# Editing an antibody Fv against a TfoX N-terminal domain

The target was a TfoX N-terminal domain-containing protein from an unclassified Flavobacterium: MPFDENTYLRIKKLLILKGIEFVDKKMFGVIAFMLNDKMCFGVMKEQIMLRVLDENYEALLHKNHFHTMDFTGKIMKGFLLIEQEAFVSDLALSEILDYGIEFSINGVLKSKKNK

The starting binder was an antibody Fv: VH: QVQLVESGPGLVQPSQSLSITCTVSGFSHSRYVTHWVRQSPGKGLEWLGVIAYKGYTFYNAAFISRLSITKDNSKSQVFFKMNSLQPNDTAVYYCDRRSVKRFGSDYWGQGTLVTVSA VL: DVLMTQSPLSLPVSLGDQASISCRSSQTRFKSIRLWMLEWYLQKPGQSPKLLIYKFSNLAYGVPDRFSGSGSGTDFTLKISRVEAEDLGVYYCFQNLSIGPTFGGGTKLEIK

A model of the two together, with the target as the first chain:
Amino acid sequence: MPFDENTYLRIKKLLILKGIEFVDKKMFGVIAFMLNDKMCFGVMKEQIMLRVLDENYEALLHKNHFHTMDFTGKIMKGFLLIEQEAFVSDLALSEILDYGIEFSINGVLKSKKNK
Amino acid sequence: QVQLVESGPGLVQPSQSLSITCTVSGFSHSRYVTHWVRQSPGKGLEWLGVIAYKGYTFYNAAFISRLSITKDNSKSQVFFKMNSLQPNDTAVYYCDRRSVKRFGSDYWGQGTLVTVSA
Amino acid sequence: DVLMTQSPLSLPVSLGDQASISCRSSQTRFKSIRLWMLEWYLQKPGQSPKLLIYKFSNLAYGVPDRFSGSGSGTDFTLKISRVEAEDLGVYYCFQNLSIGPTFGGGTKLEIK
């Protein structure tokens, strides 16, 4: 599997508890969770890919085990890769997901922004 | 048309296990969860746990060491088991089902009173 | 733990009055999730709880439009524009902001 199935199942369980509608989709070695038609988080190998609001991005990068994402050889601002050590507990995982859920509610996709 | 019925023992001795069956009829939604909630005079409503159609479960942390929720989809039944009951576990126990996809509708059983003798 | 504090504990009314019931969350982060995950339930005497409002302001199926919900920050309000006898009972708020979702302590709506 290109993604850790235990982490995937843990995310699904927490979204069920939170009462959040989602669609999971496979893409380029990631299983992504779509909330409000936005990709908000996913599982890549044993890491979580997380999309966050701009106001949260820099503070989260300072946390241990939170890293920039450079899927195409460029840093993707607003996206973080998070190592397993940061979400051992369900409380920690739940808080990580909350940042992505916040993006699903308030985030603006770049393809839909007026320029 | 949707009916949920809890069936339980009524009276339980201290330190014994509680088993309750929730039987569901008339529910047509393909994606759903079943919640368990209890109500006591001293604590009001307490959320205990949830099981989804696919069998994923999650439990309130205060109960996780003694709670198990399982199901039999072929019988439209959900099973609630809690170990090591004490008198403060006396409550009315409810099952509540709703679609994950369709917010705004829920279906509760009538509840079953469980008394743990003092 | 997220604490959901309801006020008042008891709200005596006359039929036809407006009623207003408050709920406050101890969780201060994730403003939009607090709104999205806030629900109100009514338990009439001798009955099971029933969902009234989800996502802080959306009426559940079959709930009359004399009910309304609002929220700002950590504070949430349920209002009834004209209380009817069928509205009497205990109102609970509920929020699932962590792995320990919680109900409020309840507000009893009752006749003066």

The site comprised two helical stretches of the target. The heavy chain met one around Lys13 and Ile16, along with the adjoining loop at Gly19. The light chain lay along the other, from Leu91 to Asn106, where acidic Glu95 and Asp98 sat among hydrophobic side chains.

Binder residues carry the prefix H: or L:, target residues carry none, and numbering is sequential along each chain. All structures and binding changes were computed, not measured. Each variant was built from and compared with the incumbent, the best design up to that point.

## H:V33I + L:F30V + L:I33M

With H:V33I + L:F30V + L:I33M, predicted binding was down against the starting design. In CDR-L1, L:Phe30 had packed on Asp98 and Tyr99, and L:Ile33 on Asp98 and Ile101, while H:Val33 in CDR-H1 only grazed Ile16. The variant had no reliable pose, so its contacts were unknown and no single edit could be blamed.

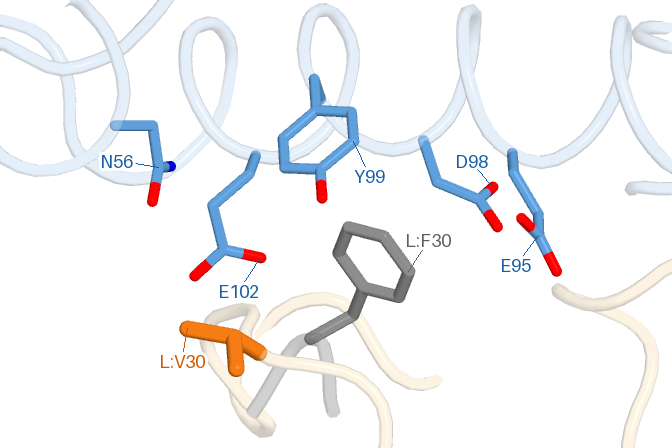
L:F30V, overlaid on the incumbent's pose near Asp98 and Tyr99, with the old side chain gray, the new one orange and target residues blue. Only one of the repeated predictions is pictured each time, with dashes for its possible hydrogen bonds; a bond that most other predictions lack is treated as absent in the text.

## H:V100I + L:S32K

Incorporating H:V100I + L:S32K was predicted to boost affinity. H:Val100 in CDR-H3 had made no consistent contact, whereas isoleucine, one carbon larger, packed on Ile16 and Gly19. L:Ser32 had packed on Ile105 and hydrogen-bonded to Asn106. Lysine instead lay against Glu102 and Leu109, with a backbone hydrogen bond to Glu102.

Greater reach plausibly helped at both positions, and a positive charge may have suited the acidic helix, though the contributions could not be separated. Both edits were carried forward.

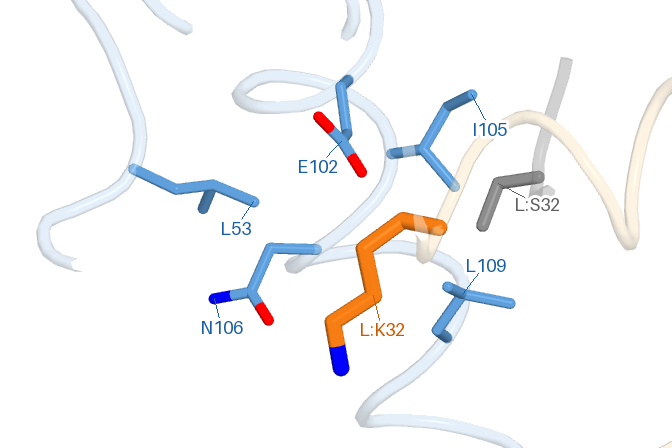
L:S32K with Glu102, Ile105, Asn106 and Leu109.

## L:W36S

When L:W36S was applied, predicted binding fell sharply. The CDR-L1 tryptophan had packed on Ile105, and with serine the complex could not be placed with confidence. A small polar side chain probably left this hydrophobic patch uncovered.

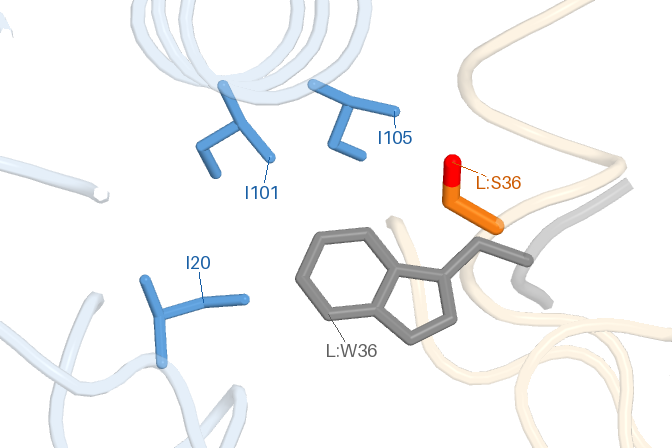
L:W36S with Ile20, Ile101 and Ile105.

## H:F58E + L:I33M + L:N58L

H:F58E + L:I33M + L:N58L left predicted binding far below the incumbent's. H:Phe58 in CDR-H2 had rested on Asp90, L:Ile33 had packed on Asp98 and Ile101, and L:Asn58 in CDR-L2 had no stable partner. No dependable pose emerged. Glutamate near Asp90 could have caused repulsion, but methionine at L:33 had now appeared in two losing variants and was also a suspect.

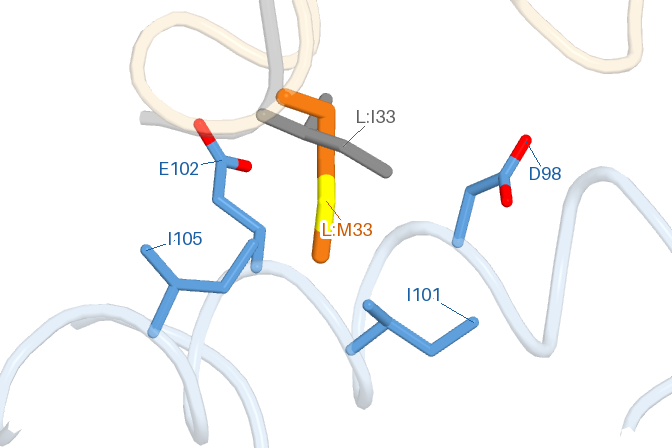
L:I33M, overlaid on the incumbent's pose near Asp98 and Ile101.

## H:K101I + L:S98V

Incorporating H:K101I + L:S98V greatly reduced predicted affinity. H:Lys101 in CDR-H3 had only brushed Glu21, while L:Ser98 in CDR-L3 had hydrogen-bonded to Asp98. The new pose was uncertain. Valine lacks serine's hydroxyl, and both replacements branch close to the backbone, so lost hydrogen bonding or crowded loops might have been responsible.

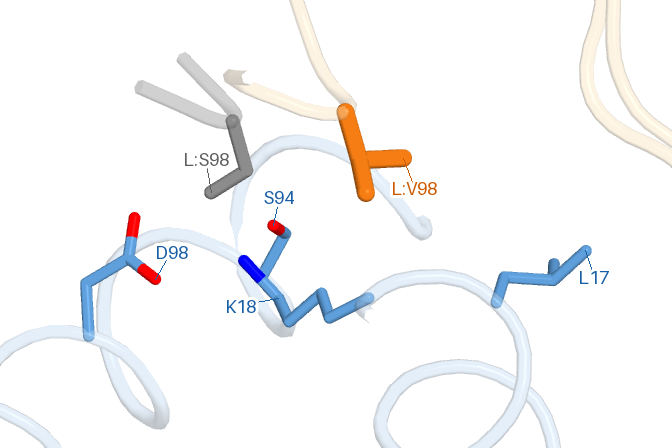
L:S98V with Lys18, Ser94 and Asp98.

## L:F30Y

With L:F30Y applied, predicted binding went down. Phenylalanine had packed on Asp98 and Tyr99, and tyrosine gave no trustworthy pose. Since the two differ only by a hydroxyl, the added length or polarity was probably hard to accommodate here.

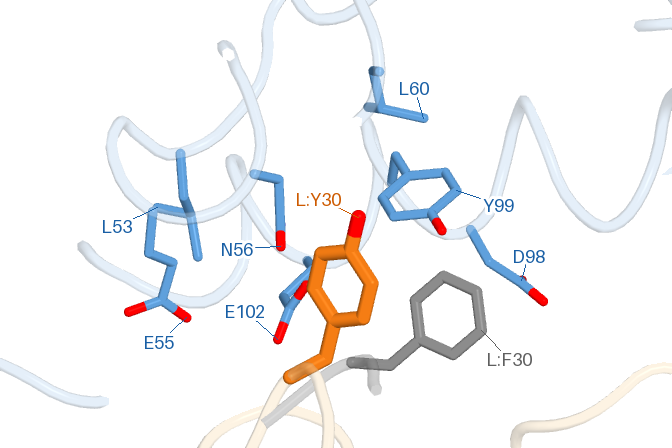
L:F30Y, overlaid on the incumbent's pose near Asp98, Tyr99 and Glu102.

## L:I99V

L:I99V put predicted binding below the incumbent's. The CDR-L3 isoleucine had lightly touched Leu91, whereas valine packed on Glu95. Across the site, H:Tyr56 lost its packing on Ile16. The shorter side chain may have let the binder shift, exchanging hydrophobic partners for a less suitable charged one.

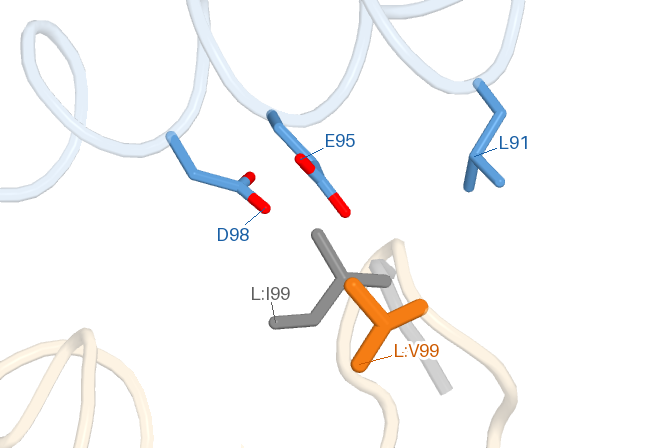
L:I99V with Leu91, Glu95 and Asp98.

## L:I33L

Incorporating L:I33L raised predicted affinity. Isoleucine had packed on Asp98 and Ile101. Leucine kept Asp98, exchanged Ile101 for Glu102 and made a backbone hydrogen bond to Glu102, while L:Trp36 gained packing on Leu109.

These residues are isomers, so the benefit probably came from shape: moving the branch away from the backbone may have let CDR-L1 settle along the helix. This variant became the incumbent.

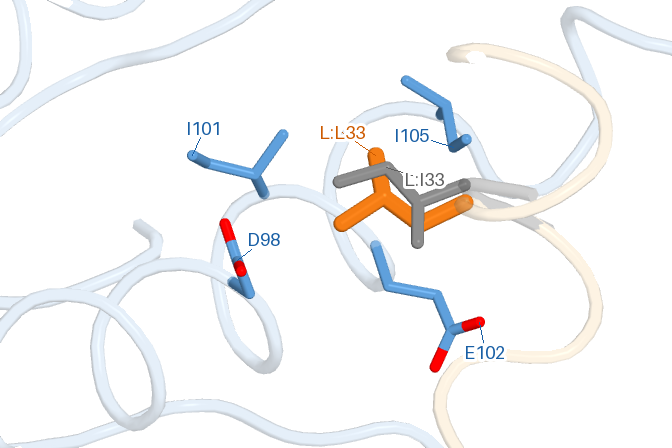
L:I33L with Asp98, Ile101 and Glu102.

## H:Y56P + L:F56L

When H:Y56P + L:F56L was applied, predicted binding dropped steeply. H:Tyr56 in CDR-H2 had spanned Lys13, Ile16 and Leu17, whereas L:Phe56 in CDR-L2 had only skimmed Leu109. The variant lacked a credible pose. Proline removes the broad ring and constrains the backbone, making it the likelier cause, although it was not tested alone.

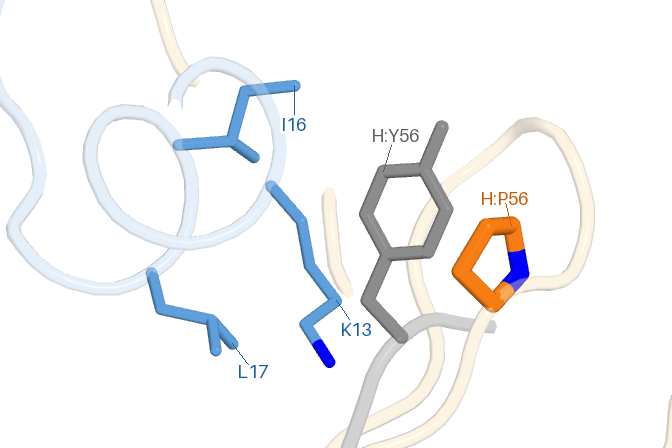
H:Y56P with Lys13, Ile16 and Leu17.

## H:Y56R + L:L33F

H:Y56R + L:L33F brought predicted binding far down against the incumbent. The edits replaced the tyrosine covering Lys13, Ile16 and Leu17, and the leucine fitted against Asp98 and Glu102. The resulting pose was unresolved. Arginine could have been repelled by Lys13, phenylalanine could have been too bulky for leucine's place, or both.

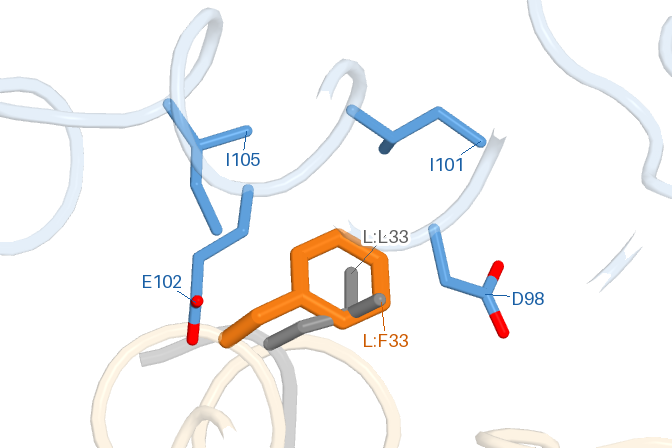
L:L33F, overlaid on the incumbent's pose near Asp98, Ile101 and Glu102.

## H:Y56S

Incorporating H:Y56S was predicted to reduce affinity. Serine still touched Lys13 but no longer covered Ile16 or Leu17. H:Ile100 also lost Gly19, and L:Leu33 gave up its packing and hydrogen bond with Glu102 while gaining Ile101. These changes in both chains suggested that the tyrosine helped position the whole Fv.

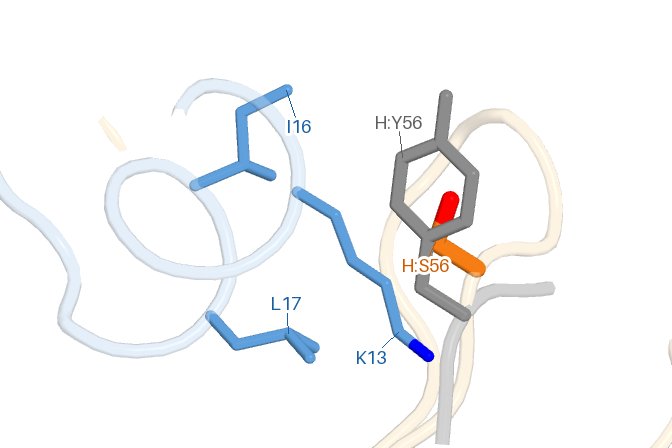
H:Y56S with Lys13, Ile16 and Leu17.

## H:Y56Q

With H:Y56Q applied, predicted binding went down markedly. Glutamine likewise kept only Lys13, and L:Trp36 lost Leu109. A longer polar side chain apparently could not replace the ring's hydrophobic face either. The contacts did not explain why it fared worse than serine.

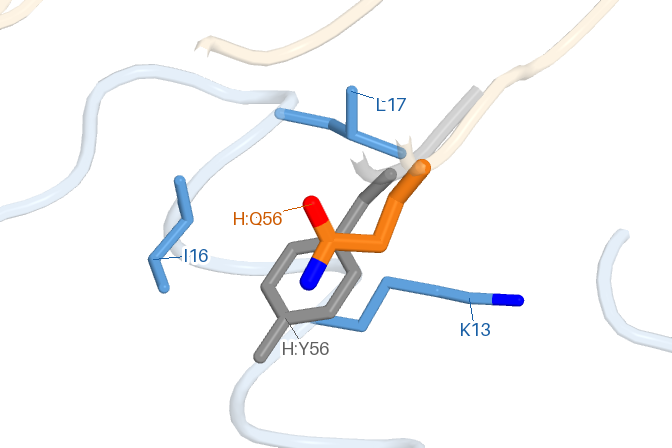
H:Y56Q with Lys13, Ile16 and Leu17.

## H:A52F + L:K31N

H:A52F + L:K31N left predicted binding much weaker than the incumbent's. H:Ala52 in CDR-H2 had sat at the edge of contact with Ile16 and Leu17, and L:Lys31 in CDR-L1 had made a backbone hydrogen bond to Glu102. No firm pose was found. A phenyl ring may have overfilled the space beside alanine, while asparagine removed a positive charge near the acidic helix.

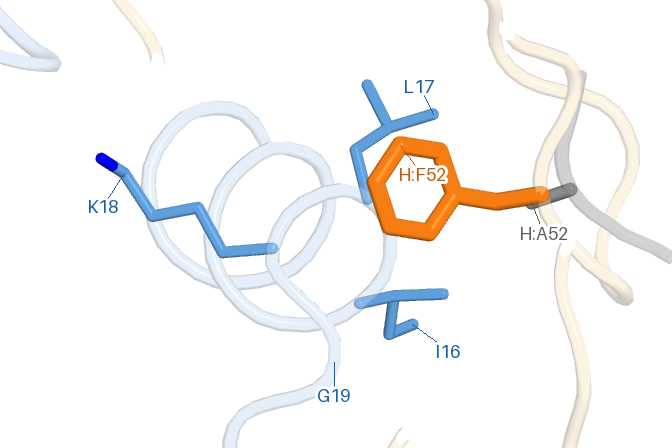
H:A52F, overlaid on the incumbent's pose near Ile16 and Leu17.

## L:F30R + L:K32E

Incorporating L:F30R + L:K32E cut predicted affinity severely. L:Phe30 had packed on Asp98 and Tyr99. L:Lys32 had packed on Glu102 and Leu109, hydrogen-bonding to Asn106 and, through backbone, to Glu102. The variant's placement was unreliable. Reversing the charge beside Glu102 plausibly caused repulsion, but losing the nonpolar side chain at L:30 could also have mattered.

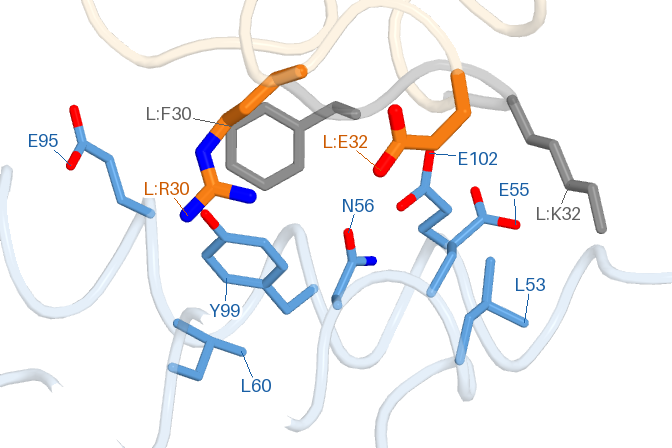
L:F30R + L:K32E, overlaid on the incumbent's pose near Glu95, Tyr99 and Glu102.

## H:V33L + H:F58L + H:K101G

When H:V33L + H:F58L + H:K101G was applied, predicted binding went up. All three original residues had made only glancing contacts: H:Val33 with Ile16 and Leu17, H:Phe58 with Leu17 and Asp90, and H:Lys101 with Glu21. Both new leucines packed on Leu17, and H:Gly101 formed a backbone-to-backbone hydrogen bond with Gly19.

In the light chain, L:Ser98 gained a backbone hydrogen bond to Lys18 and L:Ile99 gained packing on Asp90. Hydrogen bonds from L:Arg29 to Tyr99 and from the L:Ser98 side chain to Asp98 were lost.

The leucines probably enclosed Leu17 more snugly, while glycine may have let CDR-H3 approach the target loop. No edit could be credited alone, and all three were carried forward.

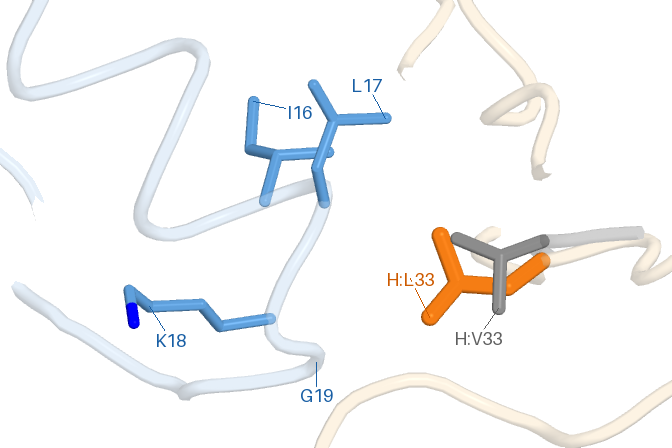
H:V33L with Ile16, Leu17, Lys18 and Gly19.

## L:F30P + L:W36F

L:F30P + L:W36F left predicted binding essentially flat against the incumbent. L:Phe30 had packed on Glu95, Asp98 and Tyr99, and proline kept the latter two while adding Glu102. Phenylalanine at L:36 covered Ile105, Val108 and Leu109, just as tryptophan had.

H:Lys54 gained packing on Ile16 and L:Leu33 on Ile101, but L:Arg29 lost its salt bridge with Glu95. Gains and losses may have cancelled, and the incumbent stayed.

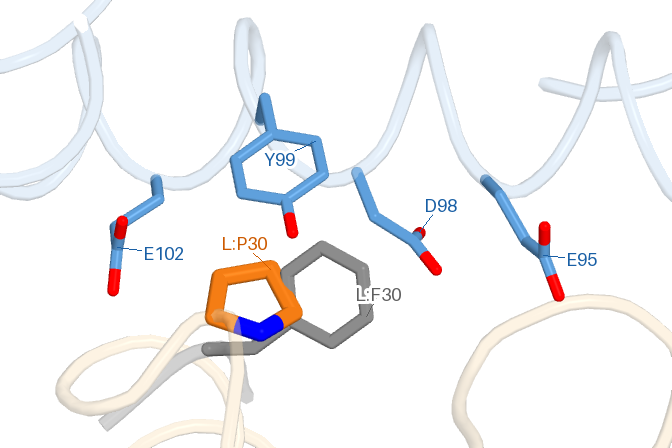
L:F30P with Glu95, Asp98, Tyr99 and Glu102.

## The resulting design

The best design carried H:V33L + H:F58L + H:V100I + H:K101G + L:S32K + L:I33L. It had a confidently modelled interface and was predicted to bind far better than the start.

Its sequence was: VH: QVQLVESGPGLVQPSQSLSITCTVSGFSHSRYLTHWVRQSPGKGLEWLGVIAYKGYTLYNAAFISRLSITKDNSKSQVFFKMNSLQPNDTAVYYCDRRSIGRFGSDYWGQGTLVTVSA VL: DVLMTQSPLSLPVSLGDQASISCRSSQTRFKKLRLWMLEWYLQKPGQSPKLLIYKFSNLAYGVPDRFSGSGSGTDFTLKISRVEAEDLGVYYCFQNLSIGPTFGGGTKLEIK

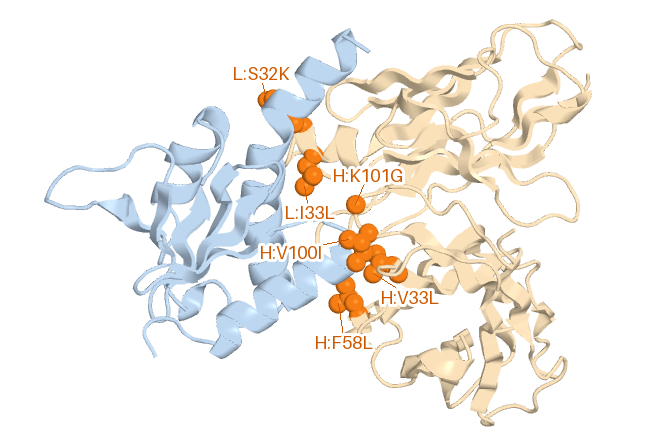
The whole final complex, with the target pale blue, the binder pale orange and side chains that differ from the start as orange spheres.

## What this target wants from a binder

Around Ile16 and Leu17, the predictions favored hydrophobic cover. The aromatic H:Tyr56 outperformed every replacement tried. It was joined by leucines at H:33 and H:58 and isoleucine at H:100, with glycine at H:101 bonding to the target loop, although these four arrived only in combinations.

Along the other helix, they favored leucine at L:33, isoleucine at L:99 and an aromatic at L:36 over Ile105, Val108 and Leu109. Position L:30 suited a nonpolar residue, phenylalanine or, alongside L:W36F, proline. Polar contacts completed the interface: L:Arg29 formed a salt bridge with Glu95, L:Lys31, L:Lys32 and L:Leu33 made backbone hydrogen bonds to Glu102, and L:Ser98 made them to Lys18, Ser94 and Asp98.

The clearest edits to avoid were serine or glutamine at H:56, serine at L:36, tyrosine at L:30 and valine at L:99. Combined edits also cautioned, less certainly, against acids near Asp90 or Glu102, bulky rings at H:52 or L:33, and methionine at L:33.